Researcher: The target is a DUF6664 domain-containing protein, with this sequence: MKSLFSENDIVLPEWLGNLLEKVDRDTVQELLAEHEEYQTFCAKRKELMNQYPVIETLLEDIGEVRISEQEHQAVLEYFQVRDKIENKERLYHYLYGHIHCYEYMKKIGVIKHENQ

The starting design is an 83-residue minibinder: SRTEDLVRRLLAYFARANGFSPSELRRMEERARDPLVSVVEKLERGESLSDEDEDVLAFLEAMAQSMLAFPSRRFRRRFRGER

Predicted starting complex, target first:
């Protein structure tokens, strides 16, 4: 996948970028609506951002920033929570992208239905 | 054409990722390539899709979703200290 759309070989077509954005947005909406653990991680991320404004400053990539030991720990916790969020999204994309593709392949006769 | 090449590469990628046999890939190309090319060209031109295009679009969306499963470079980290 990455070699197909690497920054050196192929420019991502606008239609594909739009489709990826739509699918990503739809996934986030589904996870927020139906998955309690995902909701919890997103709430924690929001809480950390609200309590420790330094996190936003660091994410904006603006020069040098001095941080306290407490702020450093909050930044570490923020990234741990962000990784958990991304892992949930990645798993959802993997499972449902493949499930839906297999359903289409069965529909058009590329692969056999489970019941003959 | 450029669109045909892209569609061929997407199908080959999907077939490899899911372990489809050469005969299954051949059937994918025979049955899905031209419909996919038609829908992609409409998307490129900003044209409306027909009801008949709906299943093809759903398949294209599913392939796009499977591409998001490995998003590390496209969703790059924002914290400089970790890179």
């Amino acid at each position: 996948m990455k070699s197909l759309f690497s920054e050196n070989d192929i420019v991502l077509p606008e239609w594909l970028g739009n489709l990826l954005e739509k699918v990503d947005r739809d996934t986030v909406q589904e996870l927020l609506a139906e998955h309690e653990e995902y909701q919890t991680f997103c709430a924690k991320r929001k809480e950390l951002m609200n309590q420790y404004p330094v996190i936003e400053t660091l994410l904006e990539d603006i020069g040098e920033v001095r941080i306290s030991e407490q702020e450093h720990q909050a930044v570490l916790e923020y990234f741990q929570v962000r990784d958990k969020i991304e892992n949930k999204e990645r798993l959802y994309h993997y499972l449902y992208g493949h499930i839906h593709c297999y359903e289409y392949m069965k529909k058009i006769g590329v692969i056999k239905h489970e019941n003959q | 054409s450029r669109t045909e090449d892209l569609v061929r590469r997407l199908l080959a990628y999907f077939a490899r990722a899911n372990g489809f046999s050469p005969s299954e890939l051949r059937r994918m190309e025979e049955r899905a390539r031209d419909p996919l090319v038609s829908v992609v060209e409409k998307l490129e031109r900003g044209e409306s899709l027909s009801d008949e295009d709906e299943d093809v679009l759903a398949f294209l969306e599913a392939m796009a979703q499977s591409m998001l499963a490995f998003p590390s470079r496209r969703f790059r980290r924002r914290f400089r200290g970790e890179r």

How does it sit on the target?

Modeller: All structures and binding effects here are computed; none is measured. The binder's third helix supplies much of the interface. Its Phe59 lies against target Cys101, Tyr104 and Met105, while binder residues 61 to 69 run between the target's helical stretches around Leu20 and His93. The first two binder helices reach target Trp15, and the second also hydrogen-bonds to the target backbone from Ile108 to Val110.

Researcher: Assume p.Leu68Gln is introduced into the binder. Is binding predicted to drop?

Modeller: No, it's predicted to stay level. In helix 3, Leu68 touches target Leu20, Val23, Asp24 and His93. Glutamine keeps Leu20 and His93 and hydrogen-bonds to the Leu20 backbone, which may offset the lost nonpolar contact. The starting design remains the current lead.

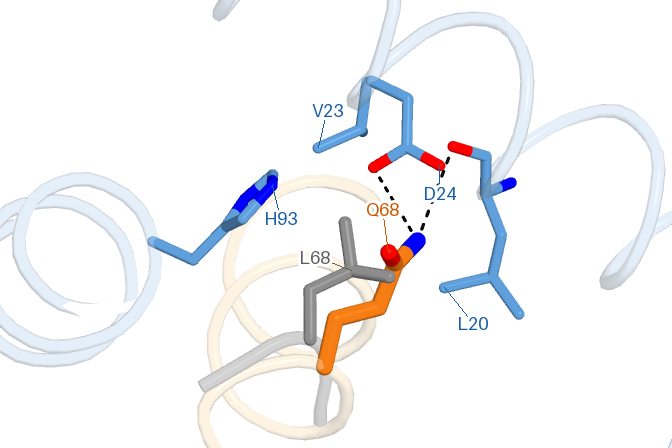
The p.Leu68Gln site, with the old side chain gray, the new one orange, and target Leu20, Val23, Asp24 and His93 blue. Each close-up shows one of several predicted models, with close polar atoms joined by dashes; only those that persist from model to model count as bonds in the text.

Researcher: Label the p.Glu61Trp + p.Leu68His mutant as gain, loss or neutral for binding.

Modeller: A large predicted loss, so it is discarded. Glu61, also in helix 3, forms a salt bridge with target Lys22 and touches target Leu19 and Val23. The mutant cannot be placed reliably on the target, so its contacts are unknown and neither substitution can be blamed alone.

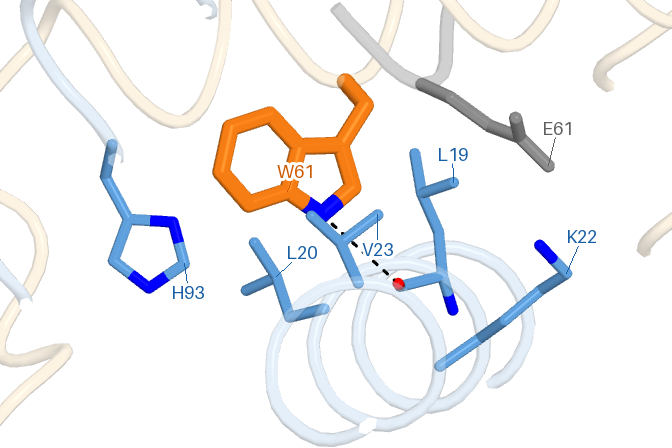
The p.Glu61Trp site with target Leu19, Leu20, Lys22, Val23 and His93.

Researcher: Good or bad for binding: p.Leu6Ile + p.Glu82Arg?

Modeller: Good, by prediction, and both enter the current lead. In helix 1, Leu6 meets target Trp15, whereas isoleucine also reaches target Phe5 and Pro13. Binder position 82, in the tail, has no stable contact before or after, and binder Glu44 loses its hydrogen bond to Trp15. Isoleucine's branching may suit this nonpolar patch, but the two substitutions aren't separated.

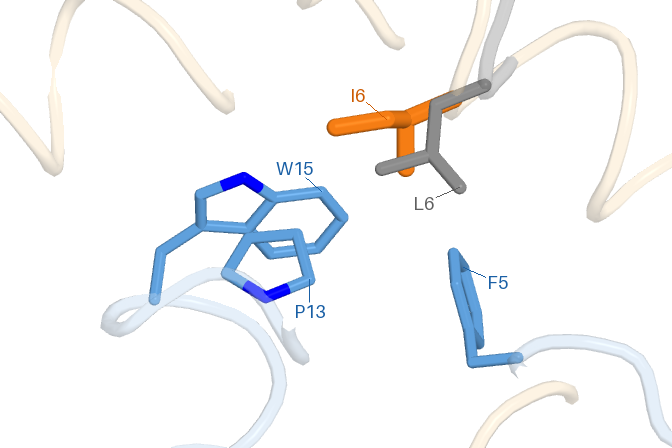
The p.Leu6Ile site with target Phe5, Pro13 and Trp15.

Researcher: Suppose p.Arg74Gly is introduced. Is binding expected to fall?

Modeller: No, it's expected to hold steady, and the current lead stays. Arg74 in helix 4 forms a salt bridge with target Glu7, while glycine makes no lasting contact. That charge pair apparently contributes little.

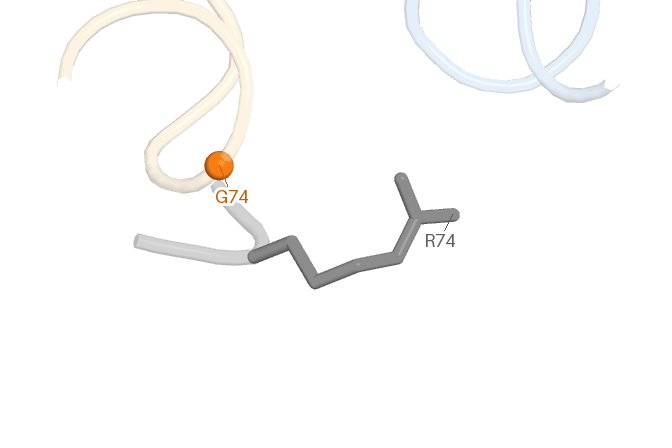
The p.Arg74Gly site, with the old binder overlaid on the new pose and no target residue near enough to draw.

Researcher: Is p.Ser66Tyr a gain, a loss or neutral?

Modeller: A predicted gain, and it is carried forward. Ser66 in helix 3 only grazes target His93, Gly97 and His98. Tyrosine rests against target Tyr94, Gly97 and His98, and binder Met67 picks up target Leu20. Glycine leaves open space on a helix surface, and the ring plausibly fills room that serine cannot.

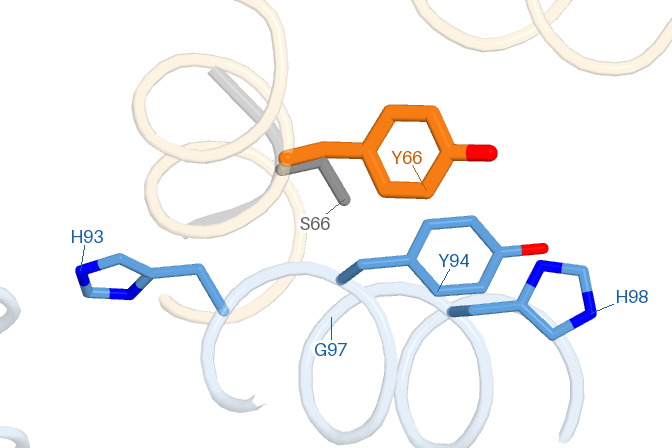
The p.Ser66Tyr site with target His93, Tyr94, Gly97 and His98.

Researcher: Is p.Arg83His good or bad for binding?

Modeller: Neither, as modelled, so it isn't kept. The binder's last residue, Arg83, forms a salt bridge with target Asp24, and histidine has no settled partner. A charge pair at a chain end may be too mobile to matter much.

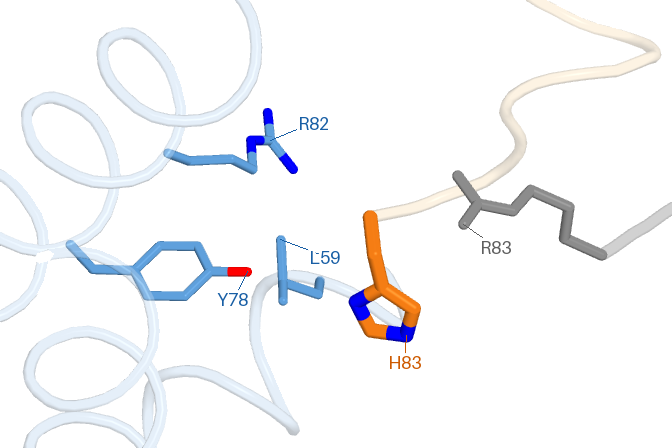
The p.Arg83His site with target Leu59, Tyr78 and Arg82, the old binder overlaid on the new pose.

Researcher: Assume p.Ala62His is introduced. Does predicted binding drop?

Modeller: Yes, it's predicted to drop sharply, so alanine stays. Ala62 in helix 3 nestles against target Gly97, His100 and Cys101. Histidine trades Cys101 for target Tyr96, and binder Ala64, Met67 and Leu68 lose their contacts with target Leu19, Leu20 and Asp24, respectively. The polar ring probably fits poorly and disturbs how the helix sits.

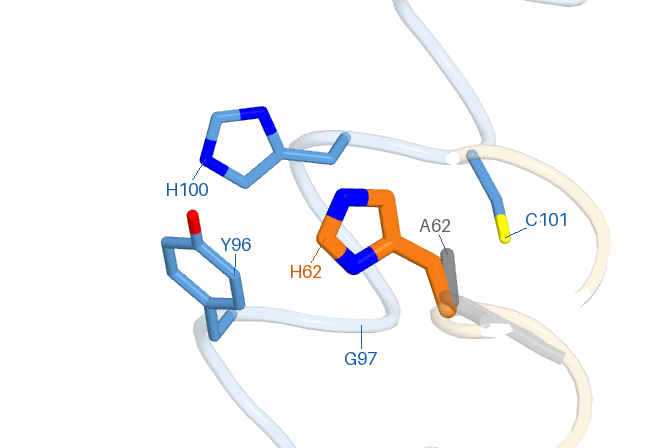
The p.Ala62His site with target Tyr96, Gly97, His100 and Cys101.

Researcher: Label p.Phe20Tyr + p.Phe59Leu as gain, loss or neutral.

Modeller: A large loss in predicted binding, and neither is kept. Phe20, in the loop after helix 1, touches target Tyr102, Met105 and Ile111, but tyrosine retains only Ile111. Leu59 keeps the partners of Phe59 with a smaller side chain. The added hydroxyl may be unwelcome in this nonpolar region, leucine may fill it less well, or both.

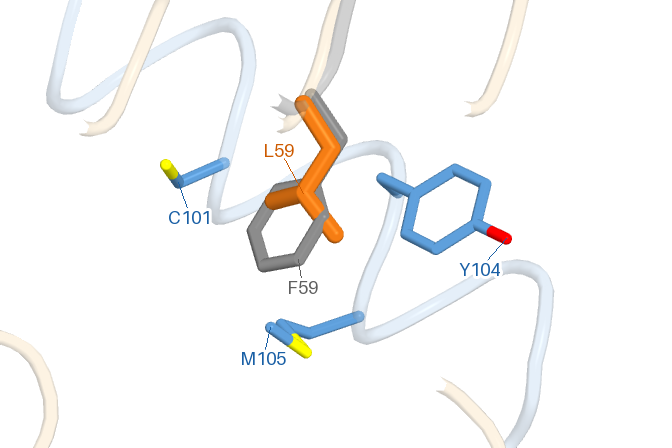
The p.Phe59Leu site with target Cys101, Tyr104 and Met105.

Researcher: Good or bad for binding: p.Gln65Thr?

Modeller: Bad, by prediction, so the current lead stands. Gln65 in helix 3 touches target Val23, His93 and Tyr96. Threonine keeps these and adds target Gly97, which binder Ala62 loses. The contacts hardly explain the drop, though a short, beta-branched side chain may suit this helix less well.

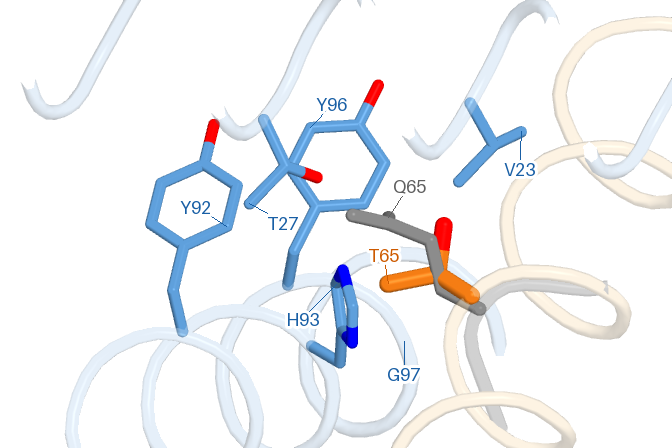
The p.Gln65Thr site with target Val23, His93, Tyr96 and Gly97 among its neighbours.

Researcher: If p.Glu24Pro is introduced, is binding predicted to weaken?

Modeller: Yes, it's predicted to weaken, and the mutant is set aside. Either residue only brushes target Val110, so the contacts give no explanation. Position 24 lies in binder helix 2, where proline's constrained backbone could alter the local shape.

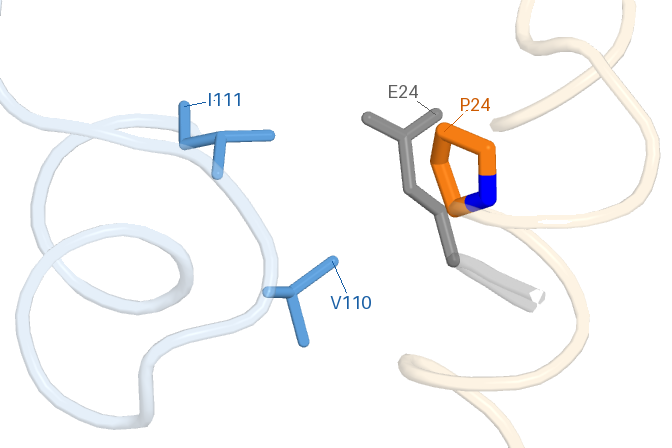
The p.Glu24Pro site with target Val110 and Ile111.

Researcher: Gain, loss or neutral for p.Arg83Gln?

Modeller: Neutral in the prediction, so arginine stays. Like histidine, glutamine gives up the salt bridge to target Asp24, again suggesting that this terminal contact is dispensable.

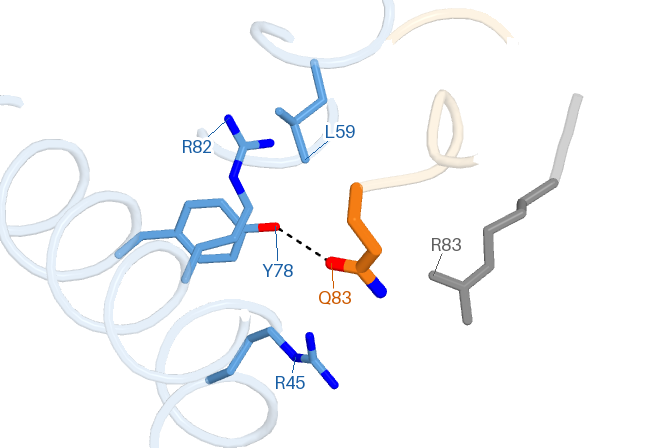
The p.Arg83Gln site with target Arg45, Leu59, Tyr78 and Arg82, the old binder overlaid on the new pose.

Researcher: Is p.Gln65His good or bad for binding?

Modeller: Good, as modelled, and it joins the current lead. Histidine retains glutamine's contacts with target Val23, His93 and Tyr96, reaches target Tyr92 and hydrogen-bonds to His93. A ring that can both lie among aromatic neighbours and form a hydrogen bond may offer what glutamine and threonine don't. Elsewhere, binder Tyr13 gains target Leu4, and binder Arg78 bonds to the backbone of target Ile10.

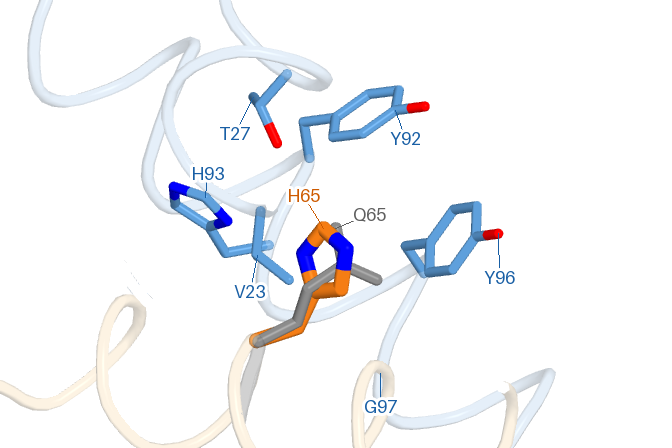
The p.Gln65His site with target Val23, Tyr92, His93 and Tyr96 among its neighbours.

Researcher: Assume p.Val40Ala + p.Ser72Pro is introduced. Is binding predicted to drop?

Modeller: No, it's predicted to stay level, and neither is adopted. In helix 2, alanine still touches target Trp15 as valine does. In the loop after helix 3, serine has no stable partner and proline just skims target Ser3. Little changes at either site, which fits the outcome.

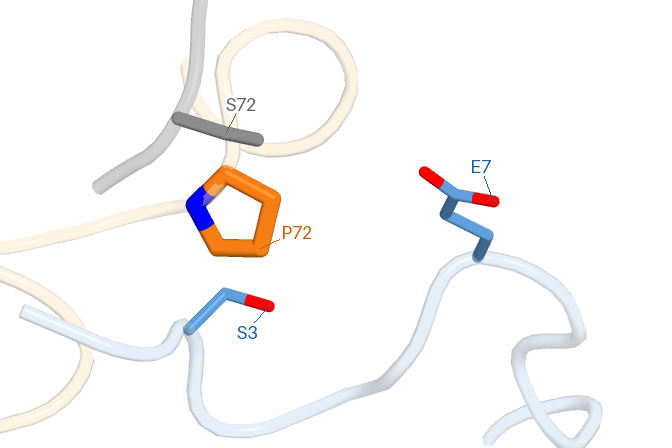
The p.Ser72Pro site with target Ser3 and Glu7.

Researcher: Label the p.Leu60Pro + p.Ala69Trp mutant as gain, loss or neutral.

Modeller: A large predicted loss, so it is dropped. Leu60 lies against target Trp15 and Leu19, which proline scarcely reaches. Trp69 keeps alanine's contacts with target His93 and Tyr94 and adds target Arg90, including a backbone hydrogen bond. Binder Ile6 loses Trp15, and binder Phe70 loses Tyr94. Proline within helix 3 is a plausible cause, since it disrupts helical hydrogen bonding, but tryptophan's bulk could also contribute.

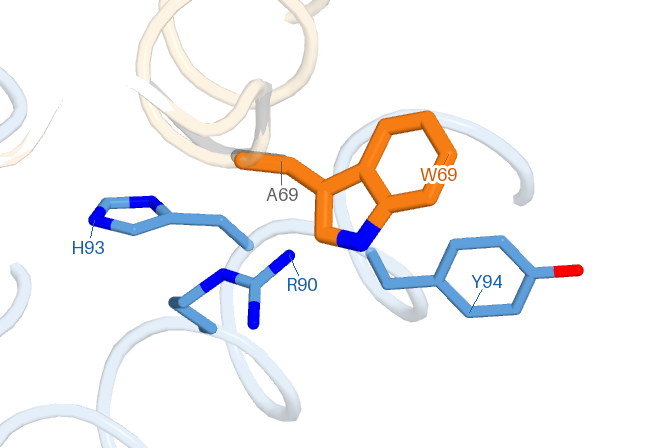
The p.Ala69Trp site with target Arg90, His93 and Tyr94.

Researcher: Good or bad for binding: p.Ala62Ile?

Modeller: Neither, by prediction, and alanine remains. Isoleucine holds target His100 and Cys101 but loses Gly97, while binder Phe20 replaces Phe59 against Cys101. This position can therefore take some extra bulk, which suggests that histidine's trouble lies in its ring shape or polarity.

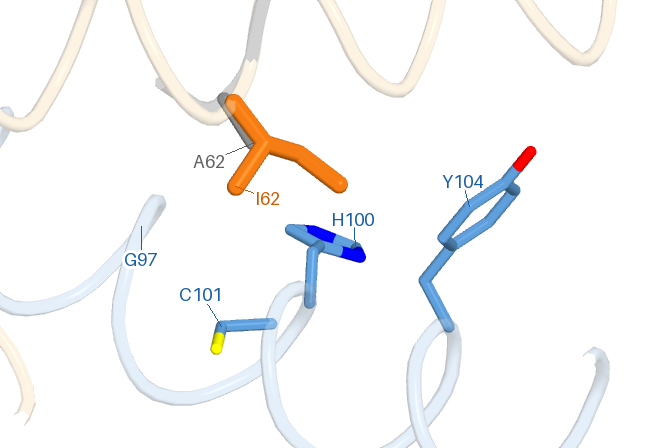
The p.Ala62Ile site with target Gly97, His100, Cys101 and Tyr104.

Researcher: Suppose p.Phe79Val is introduced. Is binding expected to fall?

Modeller: No, it's expected to be about the same, and the current lead is unchanged. In helix 4, valine touches target Leu20 and Glu21 just as phenylalanine does, so the aromatic ring seems unnecessary here.

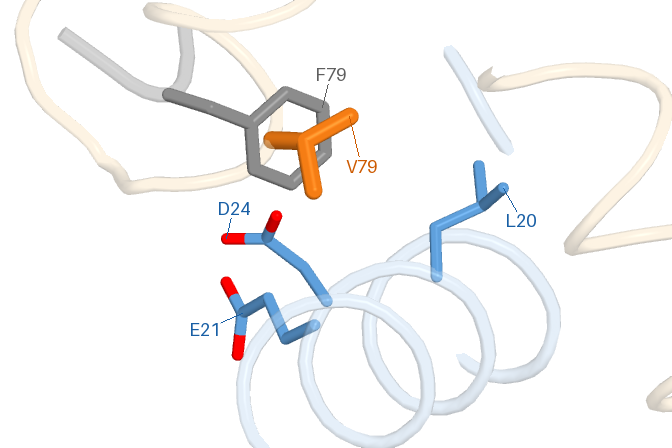
The p.Phe79Val site with target Leu20, Glu21 and Asp24.

Researcher: Is p.Leu10Met + p.Phe75Leu a gain, a loss or neutral?

Modeller: A predicted gain, and both are carried forward. In helix 1, Leu10 touches target Leu4, whereas methionine reaches target Leu16. In helix 4, Phe75 rests on target Leu12 and Leu20, which leucine only grazes. Binder Arg2 gains target Pro13, and binder Arg78 forms a salt bridge with target Glu21, though binder Arg80 nears the like-charged target Arg82. Flexible methionine and smaller leucine may let these helices settle better, but neither earns the credit alone.

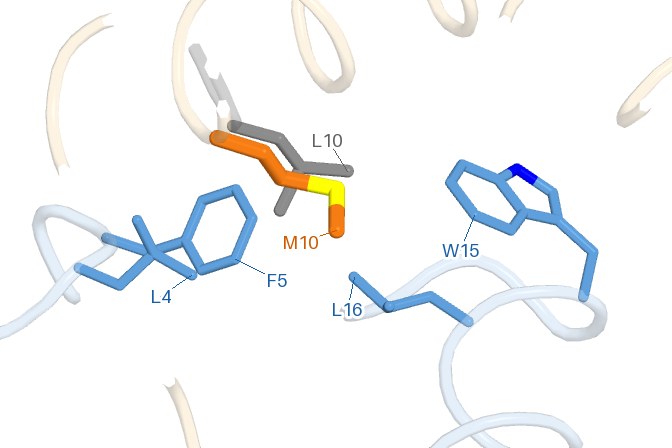
The p.Leu10Met site with target Leu4, Phe5, Trp15 and Leu16.

Researcher: Good or bad for binding: p.Arg82Thr in the binder?

Modeller: Neither, as modelled, so arginine stays. In the current lead, binder Arg82 forms a salt bridge with target Asp24, and threonine has no lasting contact. That bridge seems to add little, although the earlier removal of glutamate here could still have helped.

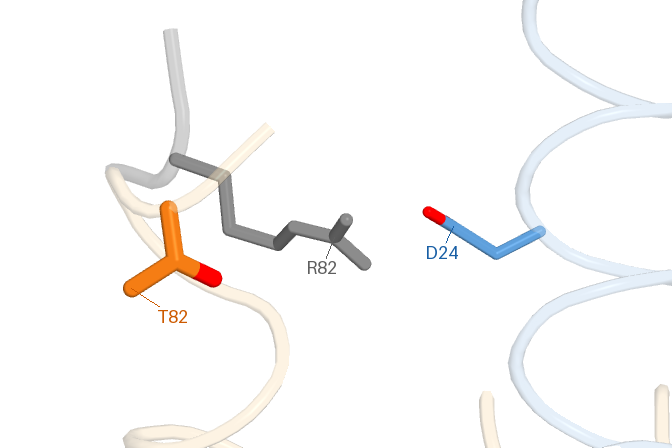
The binder's p.Arg82Thr site with target Asp24.

Researcher: Assume p.Glu61Tyr is introduced. Is binding predicted to drop?

Modeller: No, it's predicted to stay level, and the substitution isn't kept. Tyrosine gives up the salt bridge to target Lys22, retains target Val23, touches target Tyr96 and hydrogen-bonds to target Asp26. The new interactions may roughly repay the lost one.

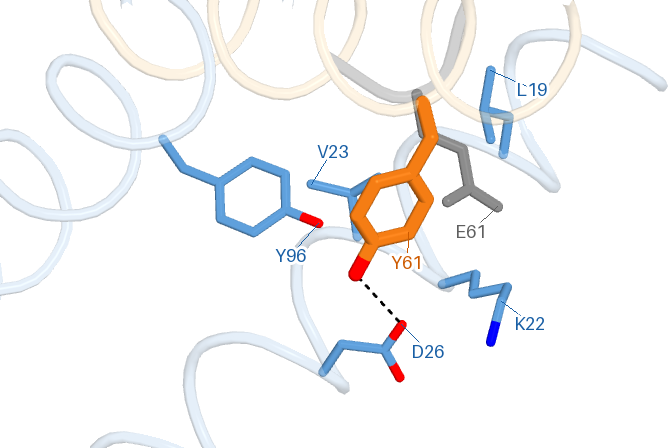
The p.Glu61Tyr site with target Leu19, Lys22, Val23, Asp26 and Tyr96.

Researcher: Which design comes out best overall?

Modeller: The one carrying p.Leu6Ile + p.Leu10Met + p.Gln65His + p.Ser66Tyr + p.Phe75Leu + p.Glu82Arg. It is predicted to bind far better than the starting design, and its interface is modelled with confidence.

Its sequence is: SRTEDIVRRMLAYFARANGFSPSELRRMEERARDPLVSVVEKLERGESLSDEDEDVLAFLEAMAHYMLAFPSRRLRRRFRGRR

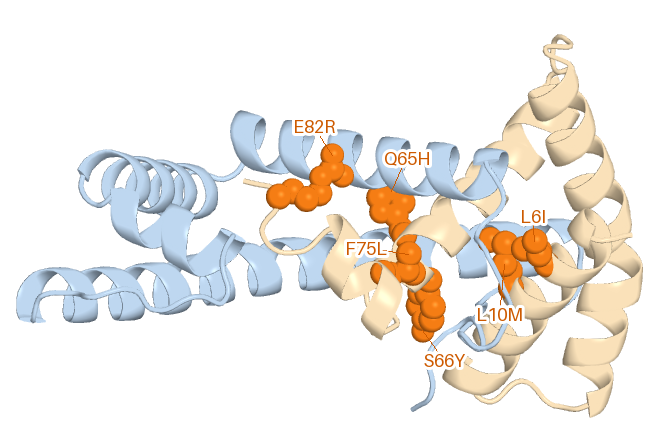
The whole final complex, with the target pale blue, the binder pale orange and the side chains that differ from the start as orange spheres.

Researcher: What does this target want from a binder?

Modeller: The predictions favor an intact helix 3 fitted closely along the target from His93 to Met105. The clearest evidence is for rings at two binder positions: tyrosine at 66, covering target Tyr94, Gly97 and His98, and histidine at 65, hydrogen-bonding to target His93. Binder position 62 suits a nonpolar side chain, either alanine or isoleucine.

They also favor nonpolar coverage around target Trp15 and Leu16, from binder Ile6, Met10 and Leu60, and around target Met105, from binder Phe20 and Phe59. Those preferences come from paired substitutions, so each is less certain. The salt bridges from binder positions 74, 82 and 83 each appear dispensable, and positions 61 and 68 tolerate tyrosine and glutamine, respectively, each with a new hydrogen bond.

In the binder, the predictions argue against histidine at 62, threonine at 65 and proline at 24, and against the combinations p.Glu61Trp + p.Leu68His, p.Phe20Tyr + p.Phe59Leu and p.Leu60Pro + p.Ala69Trp. Overall, they favor close side-chain fit on undisturbed helices over charge pairs at the edge of the interface.